Interviewer: The target is a bacterial MOSC domain-containing protein.

Target sequence: MADLYLYPVEAGGRTGPVRLGWGCPCTKDRSVDEGWDGYPLLERAMMPGERRRLGFVFLCREEAAQALGATDRFYLWEGRWIGEAAVVR

Starting nanobody, numbered sequentially: QVQLVESGGALVQPGGSLRLSCAASGFTVSDWDMRWYRQAPGKEREWVAGMHPLLDYISYEDSVKGRFTISRDDARNTVYLQMNSLKPEDTAVYYCNVVKRKFYWGQGTQVTVSS

Co-folded model of the target and the binder:
Amino acid sequence: MADLYLYPVEAGGRTGPVRLGWGCPCTKDRSVDEGWDGYPLLERAMMPGERRRLGFVFLCREEAAQALGATDRFYLWEGRWIGEAAVVR
Amino acid sequence: QVQLVESGGALVQPGGSLRLSCAASGFTVSDWDMRWYRQAPGKEREWVAGMHPLLDYISYEDSVKGRFTISRDDARNTVYLQMNSLKPEDTAVYYCNVVKRKFYWGQGTQVTVSS
Repeated sequence: MADLYLYPVEAGGRTGPVRLGWGCPCTKDRSVDEGWDGYPLLERAMMPGERRRLGFVFLCREEAAQALGATDRFYLWEGRWIGEAAVVR
Repeated sequence: QVQLVESGGALVQPGGSLRLSCAASGFTVSDWDMRWYRQAPGKEREWVAGMHPLLDYISYEDSVKGRFTISRDDARNTVYLQMNSLKPEDTAVYYCNVVKRKFYWGQGTQVTVSS
């Protein structure tokens, strides 16, 4: 579970919504050094500027859980920083 | 190990078409998220299109929707970007990407759209 915040467009986020099935690389910090593809479990489209508590599925679940679980949050990158997620314990 | 080699970039007139290729080795393209990015001089790298194996999902950046098509040839282990109705704003170096803990990039292929 994580609290996902998609940045609004004026803060550099996406210009349009993300839809069911969408995912992107997730990183431990705001750097493109290491990353893991993550898919928020959306029940409906999510607009830039929204916040939601939801689950994430990762392409390499065990490696992602070990790497991203070591921090209180992770970041979403799609060519630019488009959001962040606070890990819910 | 992981290698990505882009090709197909060229000089083309506005309204023209190009097909870019990304030949991959060291992994199977159908098992990983494969993405195209581009970077114009003086600009940040921006995402263009993605192909997501987990949910069999394809997505595009808004400015290229309806003009660009990402596809895959599993037998050749190659990802393509078909670019139609090209505009001067599409001028950039185009990069193929996969994220397997590290961010892997190809060398890029230059696309120039000019009269």

Designer: All structures and binding changes here are computed predictions, not observations.

Interviewer: What does p.Leu54Trp + p.Leu55Val + p.Arg101Asp do to the nanobody?

Designer: It is predicted to be damaging. In CDR3, Asp101 keeps the backbone hydrogen bond to target Gly35 but loses arginine's packing and its salt bridge with target Glu34. Charge repulsion may contribute, though the two CDR2 mutations cannot be excluded.

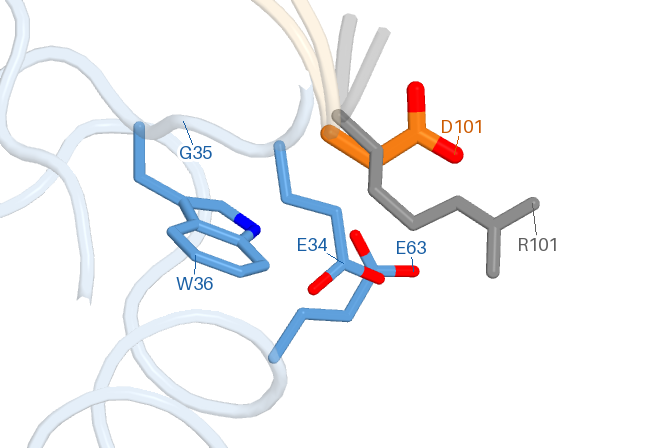
p.Arg101Asp beside target Glu34 and Glu63, with the old side chain gray, the new orange and the target blue. Dashes in these pictures mark polar contacts in a single prediction; the text counts only contacts that most of the models share.

Interviewer: And p.Arg35Leu + p.Phe103Tyr?

Designer: Severely damaging, by prediction. In the parent, CDR1's Arg35 pairs with target Asp37, while CDR3's Phe103 nestles among target Pro25, Thr27, Trp77 and residues 32–35. The variant cannot be placed reliably, so its contacts are unknown.

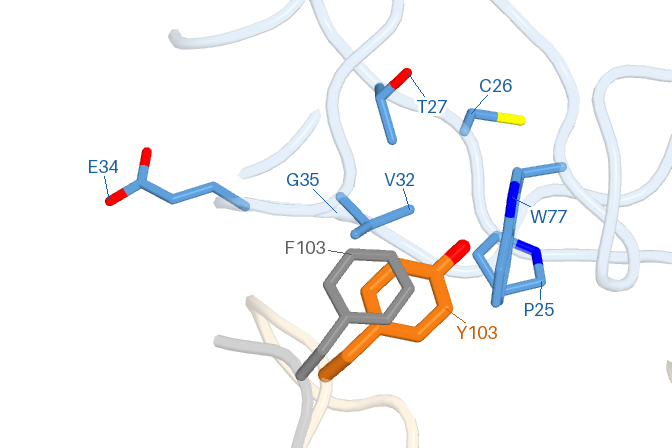
p.Phe103Tyr overlaid on the parent's pose, near target Pro25, Val32 and Trp77.

Interviewer: What about p.Leu54Thr + p.Phe103Thr?

Designer: The pair is predicted to be very damaging, and its binding geometry is uncertain. The parent's Leu54 rests against target Tyr39; small, polar threonines probably cannot replace that hydrophobic packing or Phe103's.

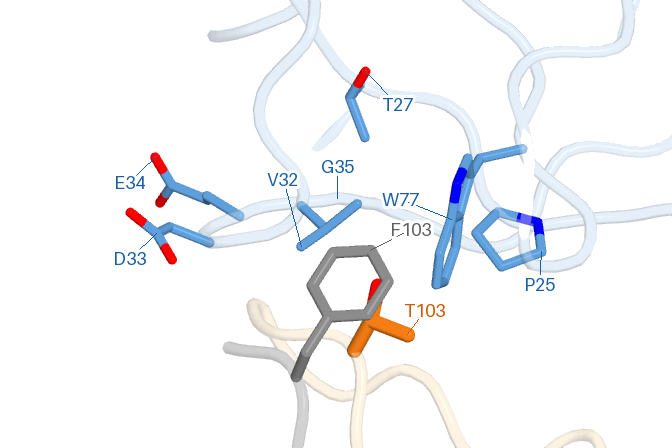
p.Phe103Thr with target Pro25, Thr27 and Trp77.

Interviewer: How does p.His52Ile + p.Leu55Gly + p.Phe103Leu fare?

Designer: It is predicted to be highly damaging, with no trustworthy structure. Two rings disappear: CDR2's His52, which contacts target Tyr39, and Phe103. Either loss could matter.

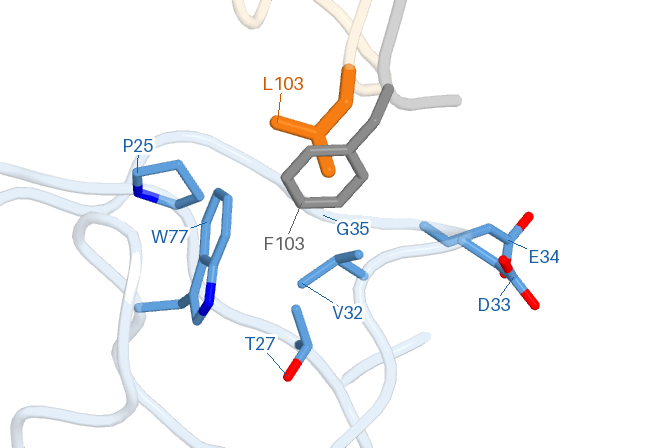
p.Phe103Leu with target Val32, Glu34 and Trp77.

Interviewer: And p.Arg35Pro + p.Pro53Gly + p.Val99Trp?

Designer: Strongly damaging, the prediction says, with the docking unresolved. Proline cannot supply Arg35's salt bridge, and tryptophan may crowd the spot where CDR3's Val99 meets target Pro25 and Gly35.

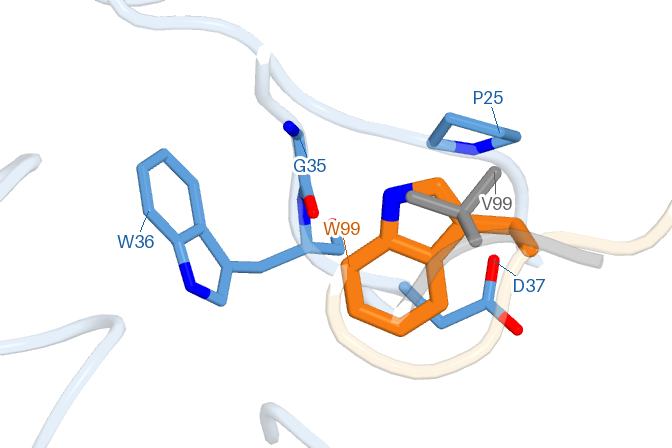
p.Val99Trp with target Pro25, Gly35 and Asp37.

Interviewer: What happens with p.Arg35Ile + p.Leu55Pro?

Designer: This variant is predicted to be damaging. Neither new residue holds a steady contact. Since Leu55 only grazes target Gly21, losing Arg35's contacts with target Asp37 and Pro25 seems the likelier cause.

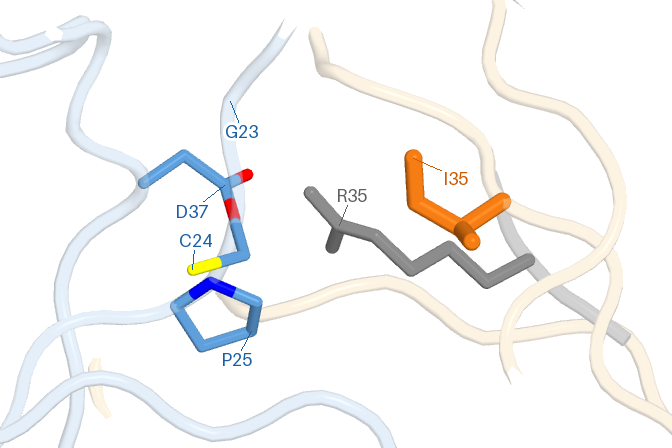
p.Arg35Ile with target Pro25 and Asp37.

Interviewer: And p.Asp31Lys + p.Asp33Asn + p.Leu55Phe?

Designer: It is predicted to be advantageous and becomes the parent. The binder's Asp33, in CDR1, sits near the like-charged target Asp37. Neutral Asn33 hydrogen-bonds to that residue and keeps the bond to target Tyr39, plausibly relieving repulsion. Phe55 adds packing against target Gly21 and Tyr39, while position 31 still only brushes target Leu59. No mutation can take sole credit.

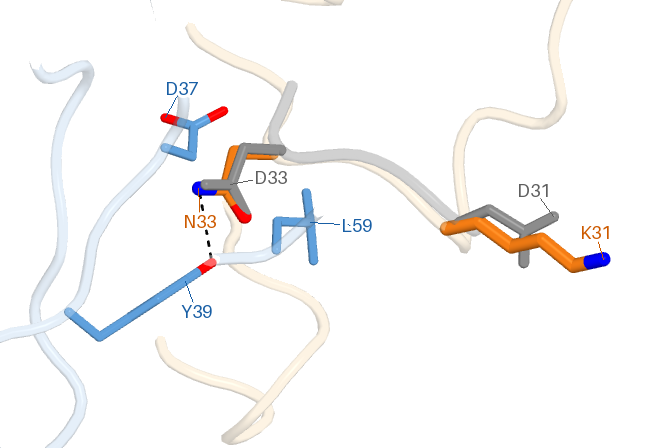
p.Asp33Asn + p.Asp31Lys with target Asp37, Tyr39 and Leu59.

Interviewer: What about p.Lys31Leu + p.Asn33Arg + p.His52Gln?

Designer: These are predicted to be severely damaging together. Arg33 and Gln52 reach the target backbone at Gly23 and Gly21, but Asn33's hydrogen bonds vanish, along with some CDR2 packing. The new bonds apparently do not compensate.

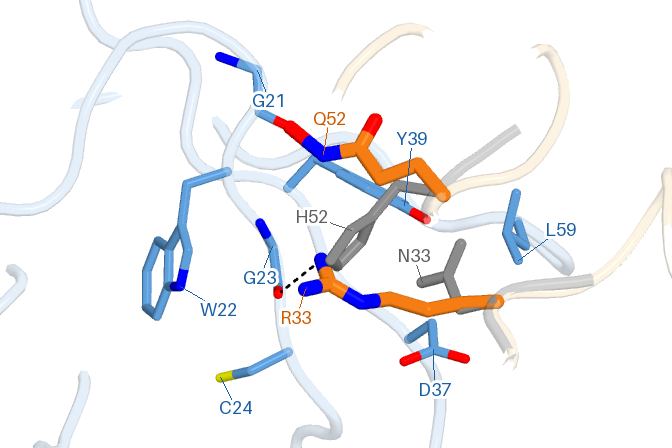
p.Asn33Arg + p.His52Gln with target Gly21, Gly23, Asp37 and Tyr39.

Interviewer: And p.Lys31Arg + p.Phe103Gly?

Designer: Very damaging in the prediction, with no dependable arrangement. Binder position 31 is peripheral, so suspicion falls on removing the extensively packed Phe103 ring.

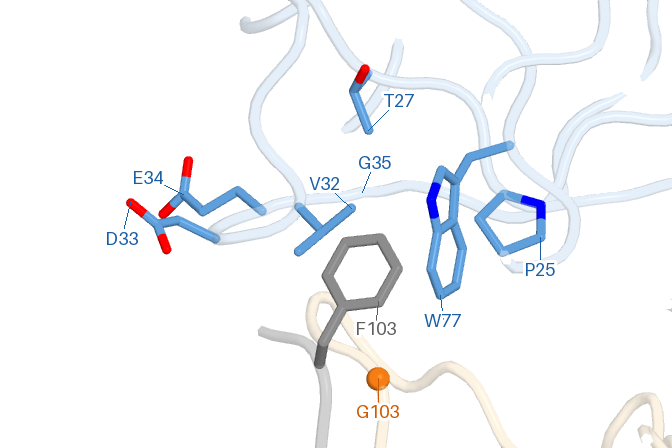
p.Phe103Gly with target Pro25, Val32 and Trp77.

Interviewer: How does p.Asn33Ser + p.Arg35Ser + p.Val99Pro do?

Designer: It is predicted to be highly damaging. Ser33 preserves the hydrogen bonds and Pro99 still meets target Pro25, but Ser35 loses the bridge to target Asp37. That again suggests arginine's reach and charge matter.

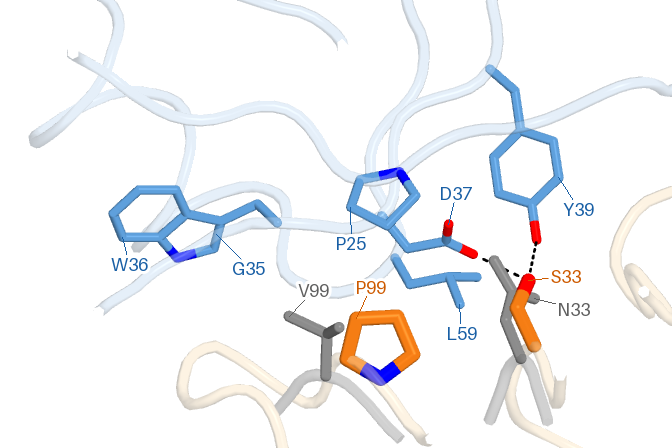
p.Val99Pro + p.Asn33Ser with target Pro25, Asp37 and Tyr39.

Interviewer: And p.His52Tyr + p.Lys100Arg + p.Lys102Arg?

Designer: This set is predicted to be strongly advantageous and is carried forward. Tyr52 lies against target Trp22 and Gly23, whereas histidine meets Gly23 and Tyr39. In CDR3, Arg102 turns a glancing contact with target Asp33 into a salt bridge, while Arg100 makes no lasting contact. The binder's Arg35 also gains a hydrogen bond to target Gly23's backbone. Both packing and charge pairing may help.

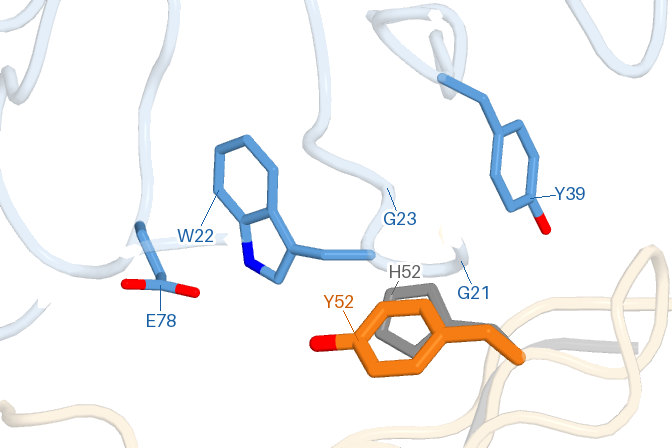
p.His52Tyr with target Trp22, Gly23 and Tyr39.

Interviewer: What about p.Trp32Met + p.Val99Ile?

Designer: It is predicted to be damaging. Ile99 keeps valine's contacts, but Met32, in CDR1, loses tryptophan's packing against target Leu59 and Cys60. The missing broad ring is the more visible explanation.

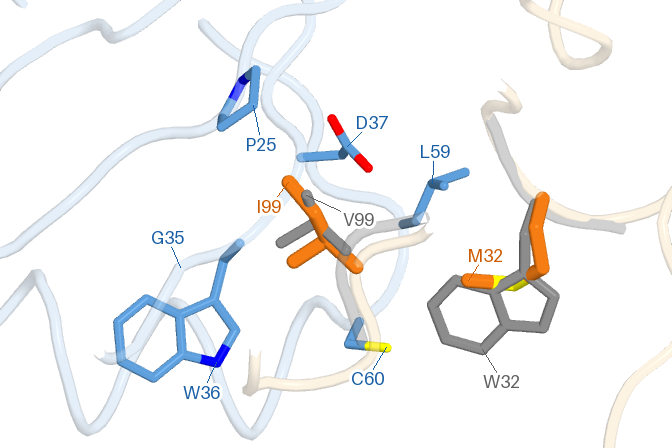
p.Val99Ile + p.Trp32Met with target Pro25, Gly35, Leu59 and Cys60.

Interviewer: And p.Asn33Arg + p.Arg102Glu?

Designer: Severely damaging, as predicted, and no reliable complex emerges. Arginine may be too long for Asn33's hydrogen-bonding site, and Glu102 would bring a negative charge toward target Asp33.

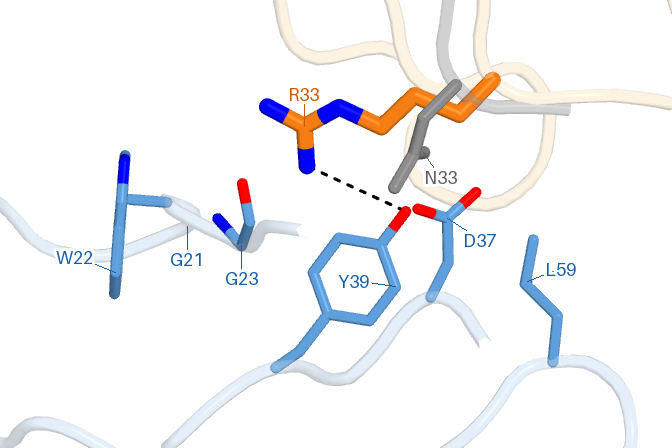
p.Asn33Arg with target Gly23, Asp37 and Tyr39.

Interviewer: What comes of p.Trp32Arg + p.Leu54Phe + p.Phe55Thr?

Designer: The combination is predicted to be damaging. Phe54 gains target Val57 and Leu59, and Thr55 hydrogen-bonds to target Gly21's backbone. However, Thr55 loses target Leu20 and Arg32 merely skims target Cys60, so lost aromatic packing may outweigh the gains.

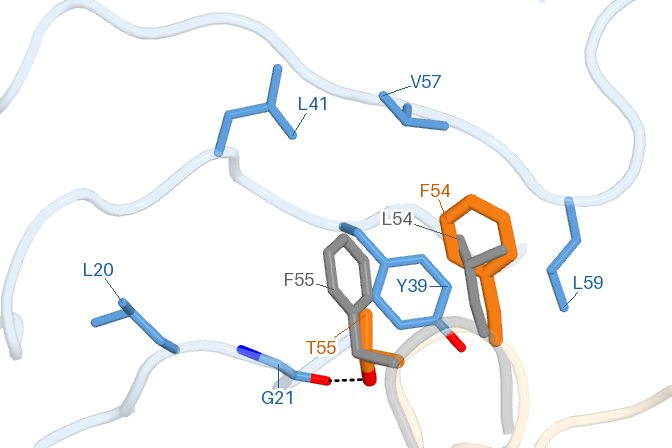
p.Phe55Thr + p.Leu54Phe with target Leu20, Gly21, Tyr39 and Val57.

Interviewer: And p.Tyr52Arg + p.Phe55Val + p.Tyr57Arg?

Designer: Replacing these CDR2 aromatics is predicted to be very damaging. Both arginines hydrogen-bond to the target backbone, but neither retains packing against target Trp22, and Val55 loses steady contact. This surface seems to prefer rings.

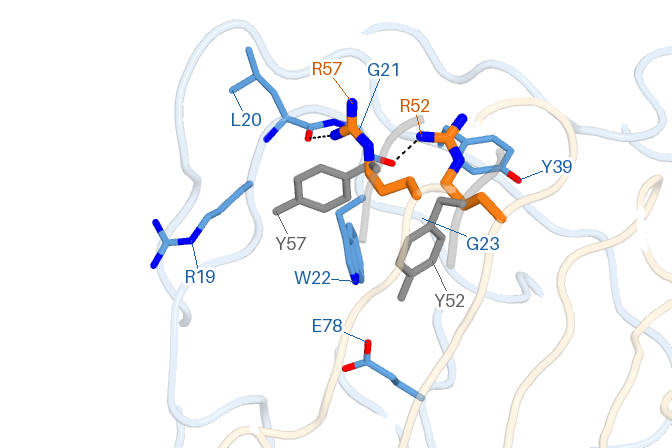
p.Tyr52Arg + p.Tyr57Arg with target Leu20, Gly21 and Trp22.

Interviewer: What about p.Leu54Phe + p.Tyr57Trp + p.Arg101Val?

Designer: It is predicted to be strongly damaging. Val101 keeps the backbone bond but gives up target Glu34 and Trp36 for Glu63. Trp57 loses target Trp22, while Phe54 adds target Val57. Lost packing against the target's tryptophans could be responsible.

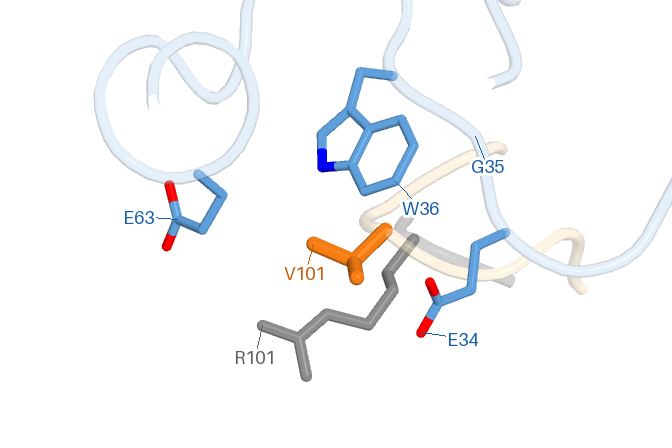
p.Arg101Val with target Glu34, Gly35, Trp36 and Glu63.

Interviewer: And p.Pro53Val + p.Ile58Lys?

Designer: These CDR2 mutations are predicted to be advantageous, and both join the parent. Proline only brushes target Tyr39, whereas Val53 packs against target Leu59, which the binder's Trp32 releases. Neighboring Leu54 gains a backbone hydrogen bond to target Tyr39 and contact with target Val57, perhaps because removing proline lets the loop adjust. Neither residue at binder position 58 makes steady contact, so any contribution there is unexplained.

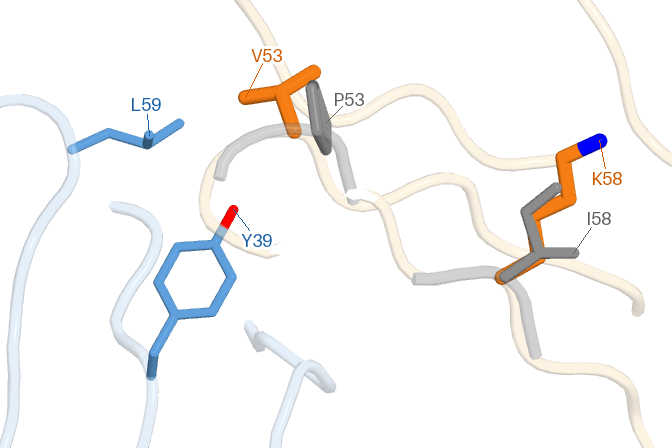
p.Pro53Val + p.Ile58Lys with target Tyr39 and Leu59.

Interviewer: How does p.Tyr52Glu + p.Val53Arg + p.Leu54Phe fare?

Designer: Highly damaging, according to the prediction. Glu52 hydrogen-bonds to target Tyr39 but abandons target Trp22 and Gly23. Arg53 still meets target Leu59, while Phe54 loses the backbone bond. The binder's Phe55 and Tyr57 also shed contacts, suggesting a wider disturbance of CDR2.

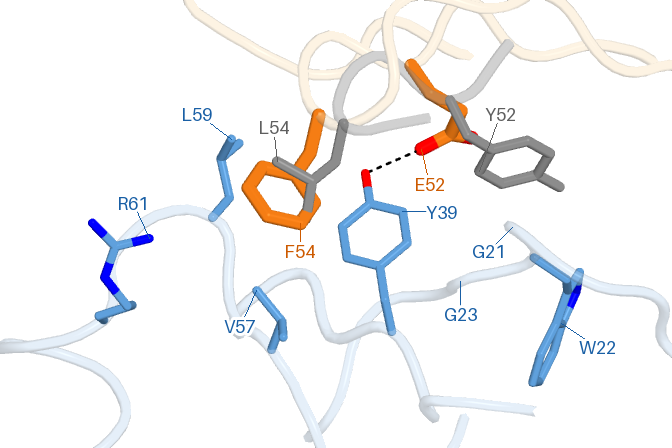
p.Leu54Phe + p.Tyr52Glu with target Trp22, Gly23, Tyr39 and Leu59.

Interviewer: And p.Tyr57Asp + p.Arg101Phe + p.Phe103Leu?

Designer: It is predicted to be severely damaging. Asp57 gains a salt bridge with target Arg19 but loses target Trp22, and Phe101 forfeits the bridge to target Glu34. Leu103 retains only target Val32 and Trp77, so it probably underfills phenylalanine's site.

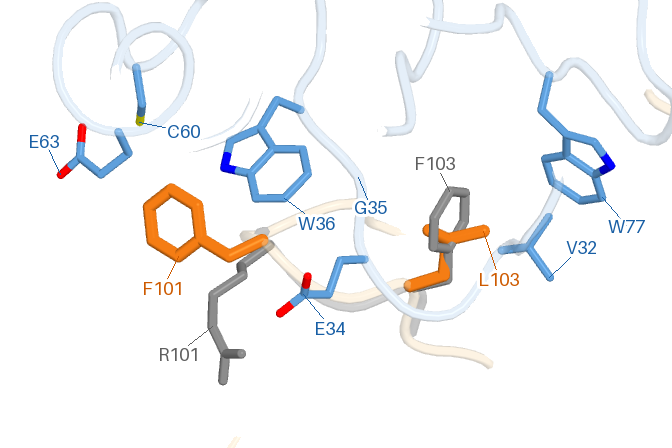
p.Phe103Leu + p.Arg101Phe with target Val32, Glu34, Trp36 and Trp77.

Interviewer: Which design is best overall?

Designer: The one carrying p.Asp31Lys + p.Asp33Asn + p.His52Tyr + p.Pro53Val + p.Leu55Phe + p.Ile58Lys + p.Lys100Arg + p.Lys102Arg. Together these are predicted to be strongly advantageous over the start, with a confidently modelled interface.

Its sequence: QVQLVESGGALVQPGGSLRLSCAASGFTVSKWNMRWYRQAPGKEREWVAGMYVLFDYKSYEDSVKGRFTISRDDARNTVYLQMNSLKPEDTAVYYCNVVRRRFYWGQGTQVTVSS

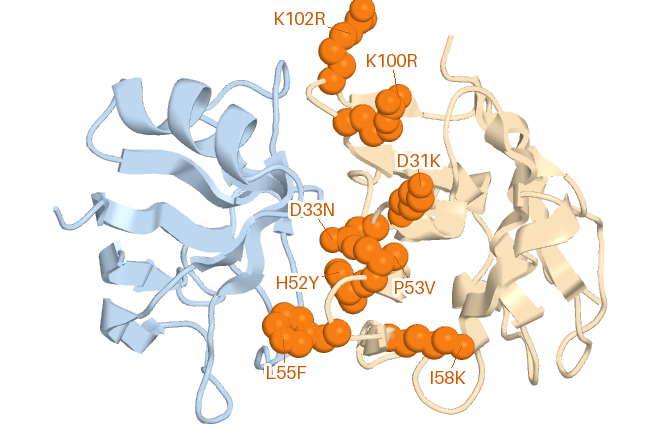
The final complex, with the target pale blue, the binder pale orange and side chains that differ from the start as orange spheres.

Interviewer: What does this target want from a binder?

Designer: The predictions favor phenylalanine at 103 against target Pro25, Val32 and Trp77, with Val99 and framework Tyr37, Trp47 and Trp105 adding packing. The target's acidic stretch suits Arg35 and neutral Asn33 opposite its Asp37, and Arg101 opposite its Glu34. Arg102 is less certain, since its salt bridge is absent from the final model.

They also favor the binder's Tyr52, Phe55 and Tyr57 across target residues 20–23, and hydrophobic Trp32, Val53 and Leu54 against target Tyr39, Val57, Leu59 and Cys60. They disfavor acids facing acids, arginine at binder position 33, charged replacements for the CDR2 rings, and giving up Trp32, Arg35, Arg101 or Phe103. Because every variant combines mutations, each single-position preference remains an inference.